The target is subunit IIA of a PTS lactose/cellobiose transporter from Bacilli, part of a bacterial sugar uptake system. The site is a helical surface that mixes charged, polar and hydrophobic side chains, and the binder is a 115-residue nanobody.

Target sequence: MEDIEKKQQIAMQIILNAGDARNFAMQALDQIAEHDFAQAESLLKQAKEKITLAHNAQTDEIQAEAAGETAIYSLLFNHAQDTLMTVISEINLTEKMIKIVSSLVPKN

Starting nanobody: QLQLVESGGGLVQAGGSMRLSCAASRNIEDYEMGWHRQAPGKQRELVAKISGEKITYADSVKGRFTISRDNTKNTVYLQMNSLKVEDTAVYYCAAYDIFGNEHYWGQGTQVTVSS

The predicted pose of the binder on its target:
């Protein structure tokens, strides 16, 4: 049986890890703007590691979820999942930006 | 397109050990990798999965099976010890691409445990 405090903690864990991932992805974009593509890739790797932590927490909760959960905690968990999916999209776009921008910068 | 090829299956006596291997066609570091099995007349079930450093086992195999991966060889392993007749199944390697939201499956390898 899942209790309210554990579900809230898991949702917050997802949100916090996804937020950390977003921060790394935004830093990667800053490095792309300065044409430091190696550092951008390193920052994206850190973003992906945070997403893996959030995904893992989400998966455990989905399998543990049972009938009768309160709407408040289901809404918070849905928000956490939406945040996670949004940040995954940002990471995917940032990864494409590395390829796009690097192809436009003159090579040595 | 990620491709997965299982190997190492076969016939083994109860109480014995066997190691399955799953070779991936490219780097698997960012994938959630796992093993599933399907016994005759039953639904496919998760056996073990590994995502980042997190490992999960089905209750029926805890303490007997160990999942591991070698990212430099793009390979995932399932070490199966203390095998039981009820472990008889086709074992499938699975991969989930978190970032592409895609699932990939191998064609499976038969494991048969005889009494």
């Amino acid at each position: 049986m899942e209790d309210i405090e554990k579900k809230q903690q898991i949702a917050m864990q997802i949100i916090l890890n996804a937020g950390d991932a977003r921060n790394f992805a935004m830093q990667a974009l800053d490095q792309i703007a300065e044409h430091d593509f190696a550092q951008a890739e390193s920052l994206l790797k850190q973003a992906k590691e945070k997403i893996t932590l959030a995904h893992n927490a989400q998966t455990d909760e989905i399998q543990a979820e049972a009938a009768g959960e309160t709407a408040i905690y289901s809404l918070l968990f849905n928000h956490a999942q939406d945040t996670l999916m949004t940040v995954i999209s940002e990471i995917n776009l940032t990864e494409k930006m590395i390829k796009i921008v690097s192809s436009l910068v003159p090579k040595n | 397109q990620l491709q997965l090829v299982e190997s190492g299956g076969g016939l083994v006596q109860a109480g014995g050990s066997m190691r399955l291997s799953c070779a991936a066609s490219r780097n698997i570091e960012d994938y959630e990798m796992g093993w599933h099995r399907q016994a005759p007349g039953k639904q496919r079930e998760l056996v073990a999965k590994i995502s980042g450093e997190k490992i999960t086992y089905a209750d029926s195999v805890k303490g007997r099976f160990t999942i591991s991966r070698d990212n430099t060889k793009n390979t995932v392993y399932l070490q199966m010890n203390s095998l039981k007749v009820e472990d008889t199944a086709v074992y499938y390697c699975a991969a989930y691409d978190i970032f592409g939201n895609e699932h990939y499956w191998g064609q499976g390898t038969q494991v048969t445990v005889s009494s």

Residues are numbered sequentially along each chain, not by an antibody scheme. Every structure and every effect on binding described here comes from computation rather than experiment.

At the start, CDR1 residues E29 and D30 form salt bridges with target K45 and K48, respectively. In CDR2, S51 and K54 meet target N56, and K54 also pairs with target D60. In CDR3, Y96 and I98 rest against target H55, while F99 lies among target K48, I51, I91 and N92. Each trial alters the reference, meaning the best nanobody so far, and is compared with it.

Problem 1. How does the starting design respond to I98P in CDR3?

Solution. It ranks far lower. I98 lies against target H55, whereas the proline variant cannot be placed reliably on the target. Proline reshapes the side chain and constrains the backbone, and either change could disturb the loop.

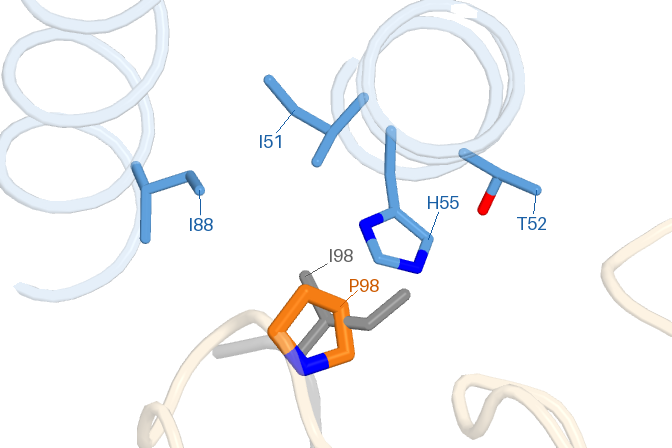
I98P near target I51, T52, H55 and I88, with the old side chain gray, the new one orange and target residues blue. The close-ups each come from a single predicted structure, whose polar contacts are dashed; only those that persist from model to model count as bonds in the text.

Problem 2. What follows from K54N in CDR2?

Solution. The variant ranks lower. Asparagine still touches target N56, but it is short and neutral, and the salt bridge to target D60 disappears. A new contact between binder K49 and target T59 apparently does not compensate.

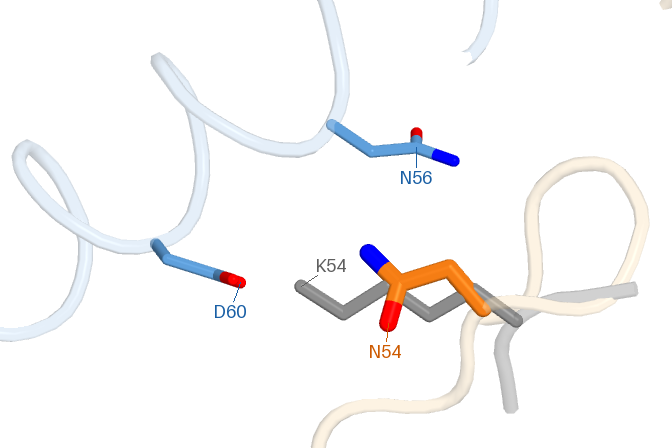
K54N with target N56 and D60.

Problem 3. Where does G52N, also in CDR2, rank?

Solution. Far lower than the reference. The glycine only grazes target T52, and with asparagine no dependable complex emerges. The loop may need glycine's small size or backbone freedom.

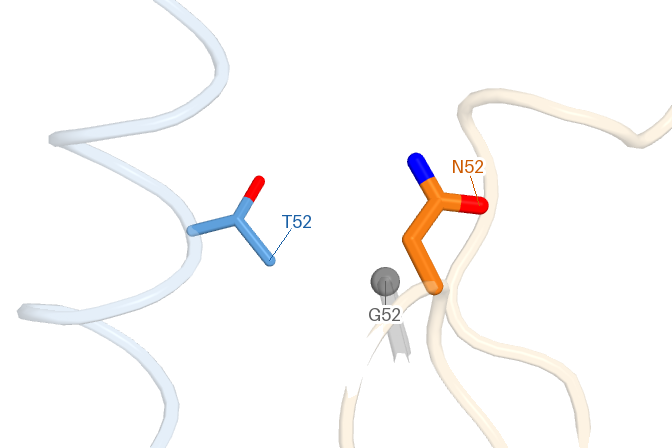
G52N beside target T52.

Problem 4. What is the effect of S51G in CDR2?

Solution. The design ranks much lower. Serine hydrogen-bonds to target N56, partly through the backbone, while the glycine variant's placement is uncertain. Removing the side chain may leave a gap and loosen the loop.

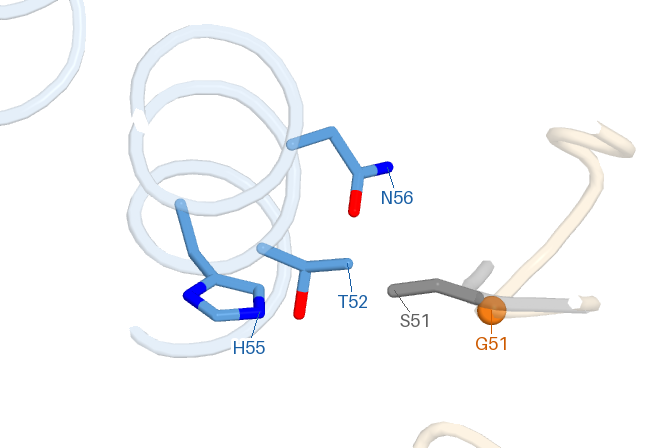
S51G with target T52, H55 and N56.

Problem 5. How does I98T in CDR3 fare?

Solution. It ranks far lower. Threonine is branched like isoleucine but smaller and polar, so it may cover target H55 poorly. The modelled complex is too uncertain to confirm this.

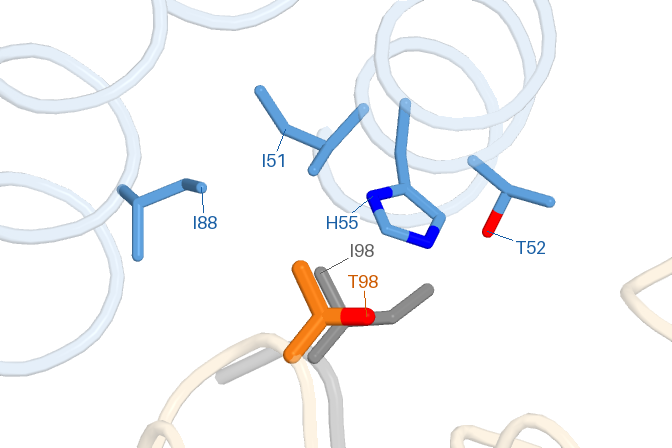
I98T near target I51, T52, H55 and I88.

Problem 6. What does S51N do in CDR2?

Solution. This substitution ranks lower. Asparagine keeps the hydrogen bonds to target N56 and adds packing there, and binder F99 reaches target I88. However, binder D30 loses its salt bridge to target K48, suggesting that a local gain can carry a cost in another loop.

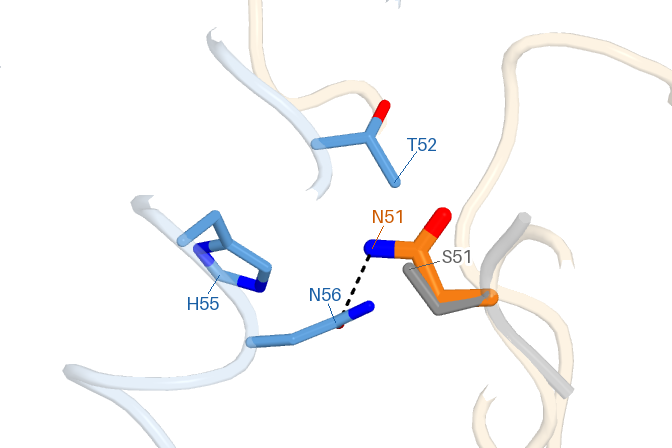
S51N beside target T52, H55 and N56.

Problem 7. How does G52A in CDR2 compare with the reference?

Solution. It ranks lower. Alanine, like glycine, only brushes target T52, but the CDR1 salt bridges to target K45 and K48 are lost. Even an added methyl group may shift how the nanobody sits.

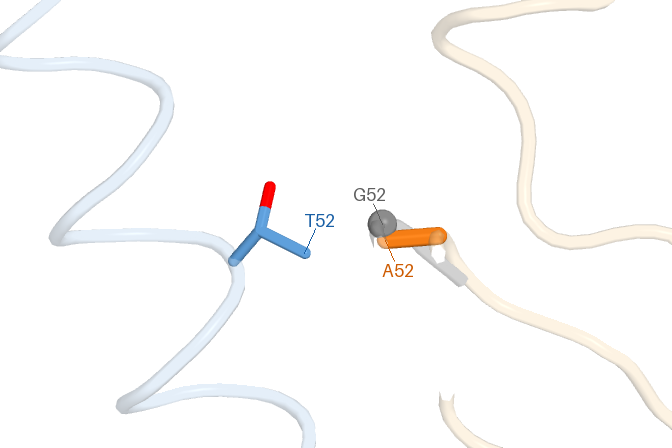
G52A next to target T52.

Problem 8. What happens with F99N in CDR3?

Solution. The result ranks far lower. Phenylalanine nestles against target K48, I51 and I91 and makes a backbone hydrogen bond to target N92. With asparagine there is no convincing arrangement, plausibly because a small amide cannot cover this largely hydrophobic patch.

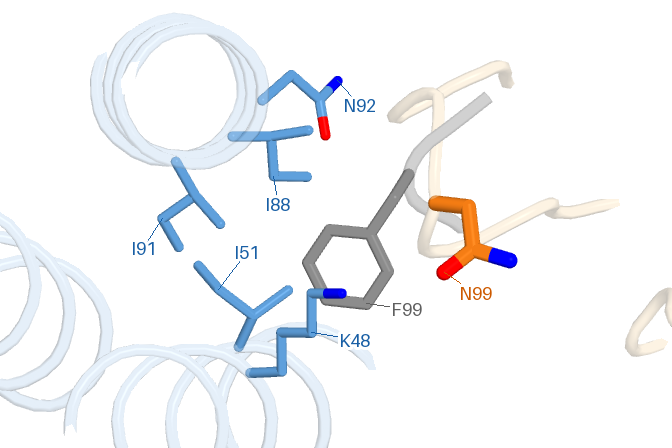
F99N among target K48, I51, I88, I91 and N92.

Problem 9. Where does M33I in CDR1 leave the design?

Solution. It ranks about the same. Neither methionine nor isoleucine makes lasting contact with the target, and the starting design remains the reference.

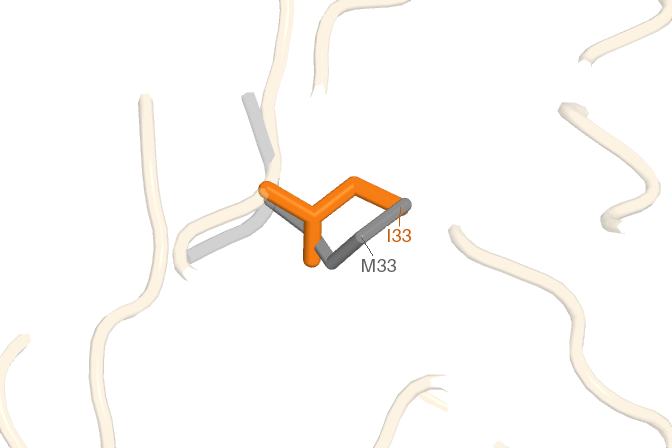
M33I, with no target residue close enough to draw.

Problem 10. What is the effect of D30F in CDR1?

Solution. The variant ranks higher and becomes the reference. Aspartate's salt bridge to target K48 gives way to a ring lying across target K45, K48 and E49, and binder F99 gains contact with target I88. Lysine and glutamate have hydrocarbon stems beneath their charged tips, and covering those stems probably outweighs the lost charge pair.

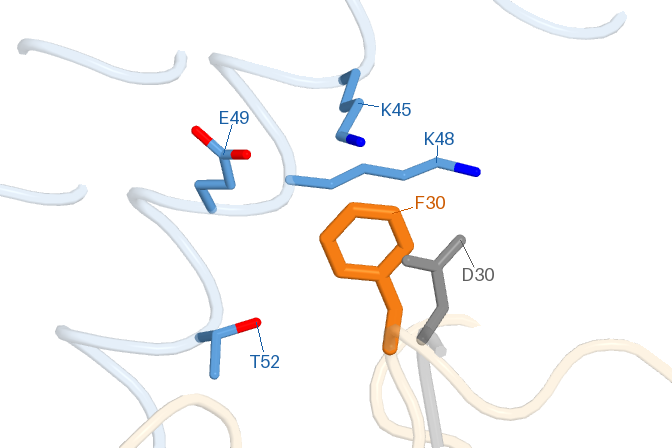
D30F with target K45, K48, E49 and T52.

Problem 11. How does F30N fare at the same position?

Solution. It ranks lower, so F30 stays. Where the ring spans target K45, K48 and E49, asparagine makes only glancing contact with K48. The lost coverage is the likely cause.

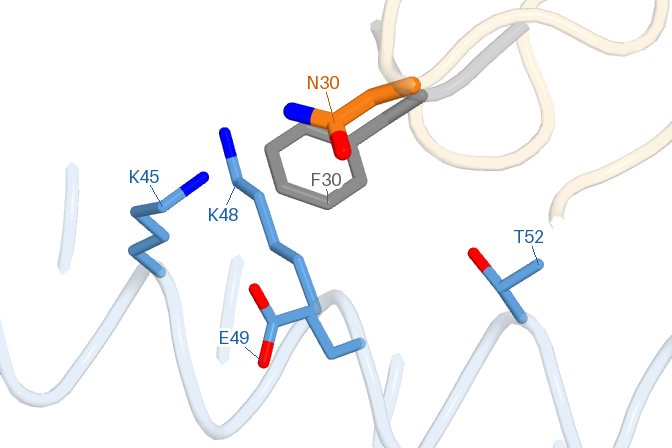
F30N near target K45, K48, E49 and T52.

Problem 12. What follows from F99E in CDR3?

Solution. The design ranks far lower. The reference's ring contacts target K48, I51, I88 and I91, while the glutamate variant has no trustworthy placement. Burying a charge among isoleucines is probably costly, even with a lysine nearby.

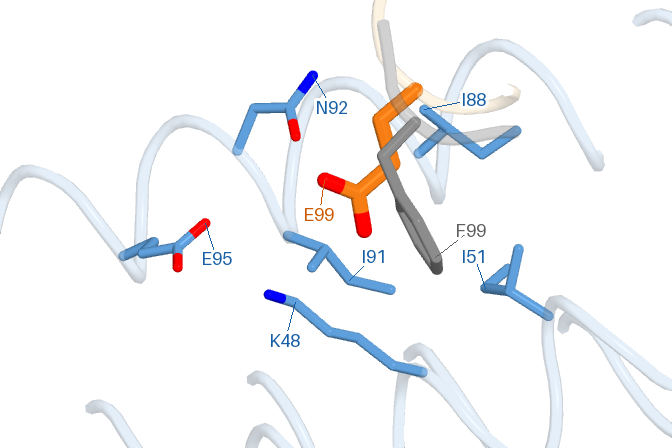
F99E among target K48, I51, I88, I91, N92 and E95.

Problem 13. Where does S51L in CDR2 rank?

Solution. Higher, and L51 joins F30 in the reference. Leucine gives up serine's side-chain hydrogen bond but keeps the backbone bond to target N56, and it fits against target T52, H55 and N56. These polar residues seem to offer enough surface for a medium-sized hydrophobic side chain to cover.

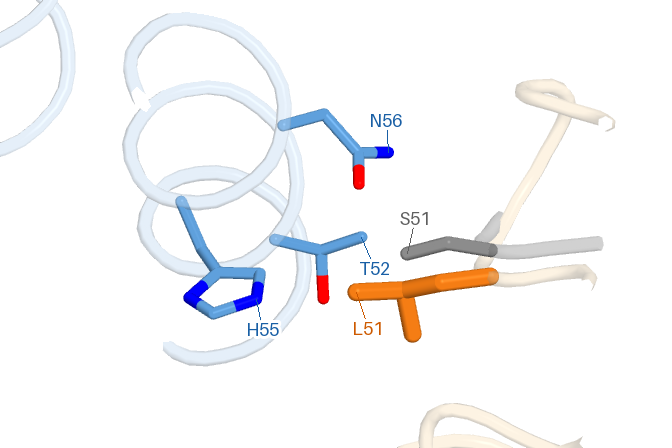
S51L with target T52, H55 and N56.

Problem 14. What does G100R do in CDR3?

Solution. It ranks higher and is carried forward with F30 and L51. Glycine has no persistent target contact, whereas arginine forms a salt bridge with target E95. Its length and positive charge appear to extend the interface to an unused partner.

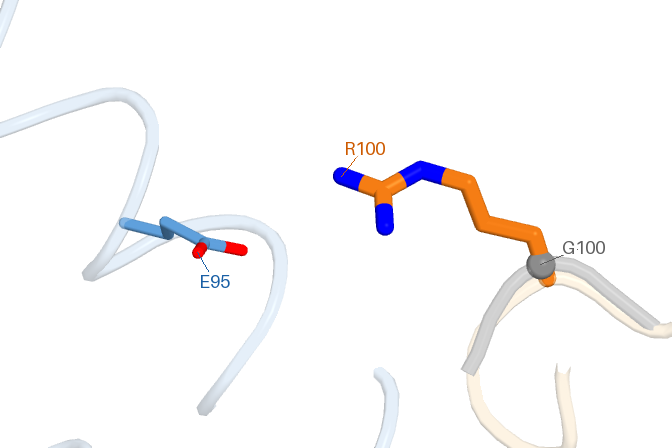
G100R beside target E95.

Problem 15. How does H103S in CDR3 compare with the reference?

Solution. The rank is essentially unchanged, and the substitution is not kept. Neither histidine nor serine steadily engages the target from this position.

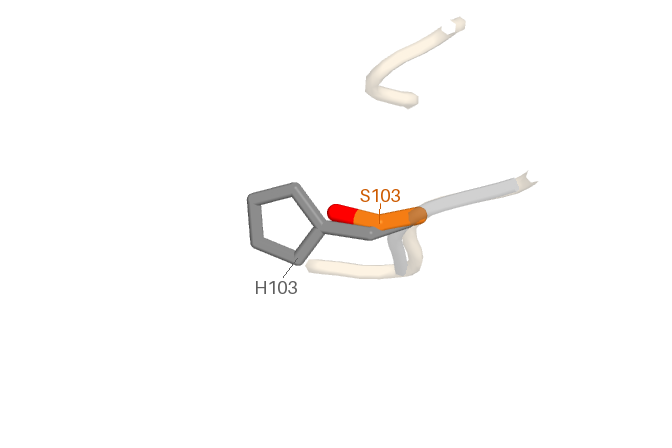
H103S, with no target residue near enough to show.

Problem 16. What happens with F30E in CDR1?

Solution. This variant ranks lower. Glutamate forms a salt bridge with target K48 in place of the ring's broader packing. Binder E32 gains a hydrogen bond to target H55, and binder E29 escapes the like charge of target E49. However, binder F99 loses target I91 and binder R100 loses target E95, and together the losses seem to dominate.

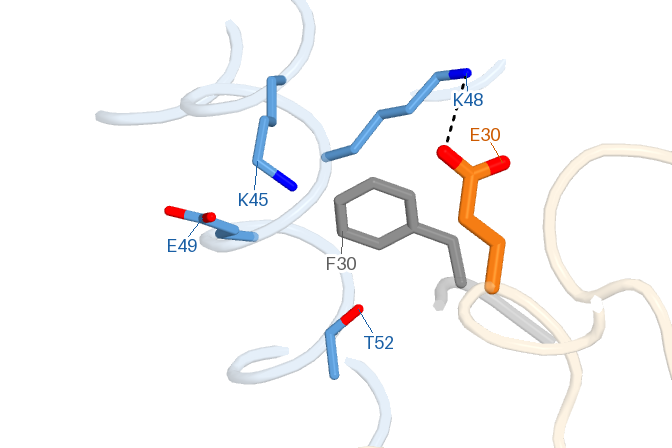
F30E with target K45, K48, E49 and T52.

Problem 17. Where does F30D, which restores the starting residue, leave the design?

Solution. It ranks lower. The ring's packing is gone, and this time aspartate finds no steady partner. Binder E29 parts from target K45 and E49, and binder F99 from target I91. New contacts, from binder E32 to target H55 and from framework L46 to target Q63, apparently fall short of replacing what is lost.

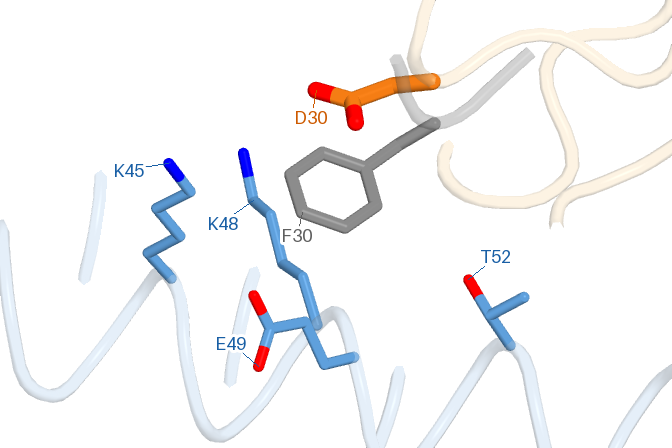
F30D near target K45, K48, E49 and T52.

Problem 18. What is the effect of I98S in CDR3?

Solution. The design ranks far lower. Isoleucine leans on target H55, but serine, like proline and threonine, yields no reliable complex. Together these trials suggest that the position needs isoleucine's hydrophobic bulk and shape.

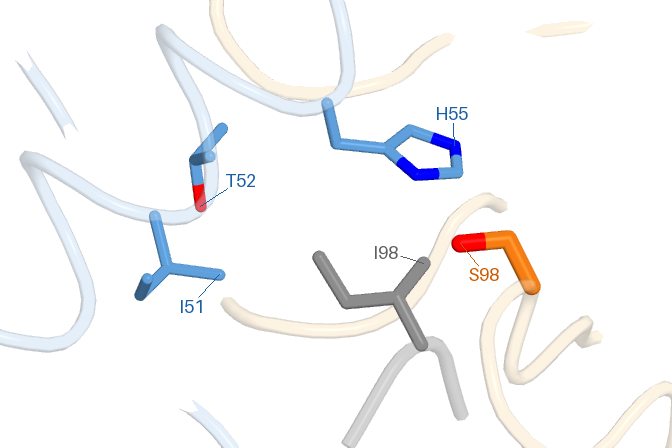
I98S laid onto the earlier design's pose, with target I51, T52 and H55.

Problem 19. How does L51Y in CDR2 fare?

Solution. It ranks much lower, and L51 stays. Tyrosine retains contact with target T52 and H55 and the backbone bond to target N56, but no longer packs against N56. Binder K54 also loses contact with target T59, and binder F99 its backbone bond to target N92. The larger ring may push the nanobody out of position.

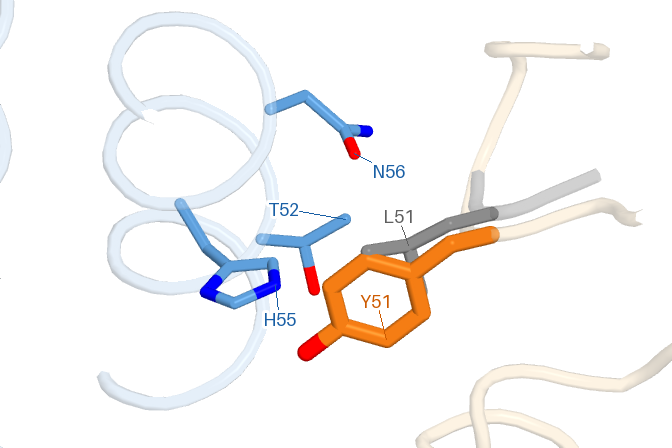
L51Y beside target T52, H55 and N56.

The best design overall is D30F+S51L+G100R, which ranks far higher than the start and has a confidently predicted interface.

Final nanobody: QLQLVESGGGLVQAGGSMRLSCAASRNIEFYEMGWHRQAPGKQRELVAKILGEKITYADSVKGRFTISRDNTKNTVYLQMNSLKVEDTAVYYCAAYDIFRNEHYWGQGTQVTVSS

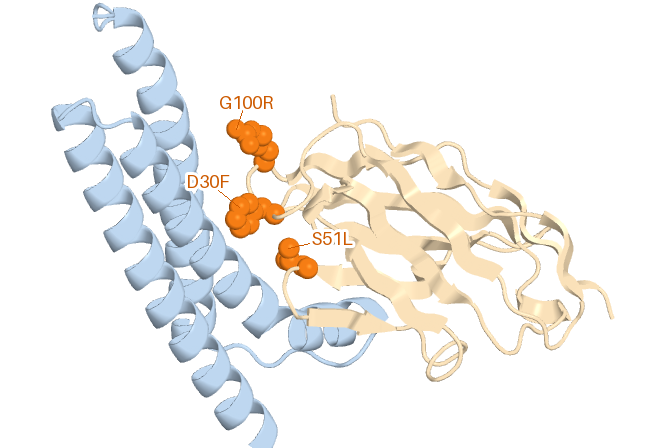
The whole final complex, with the target pale blue, the binder pale orange and the side chains of D30F+S51L+G100R as orange spheres.

Against this target, the predictions favor hydrophobic packing from all three loops. In CDR3, they favor isoleucine at 98 against target H55 and phenylalanine at 99 against target K48, I51, I88 and I91. In CDR1, an aromatic ring at 30 covers target K45, K48 and E49. In CDR2, leucine at 51 meets target T52, H55 and N56, with glycine kept beside it at 52. Backbone hydrogen bonds to target N56 and N92 accompany this packing, as do salt bridges from binder E29, K54 and R100 to target K45, D60 and E95, respectively. Long, positive side chains are favored at 54 and 100, while E29 is never varied.

The predictions disfavor small polar residues or proline at binder position 98, polar or acidic replacements for the rings at 30 and 99, an added side chain at 52, and loss of the charge at 54. At 51, both size and character seem to matter: glycine appears too small, tyrosine too large, and serine and asparagine less suitable than nonpolar leucine.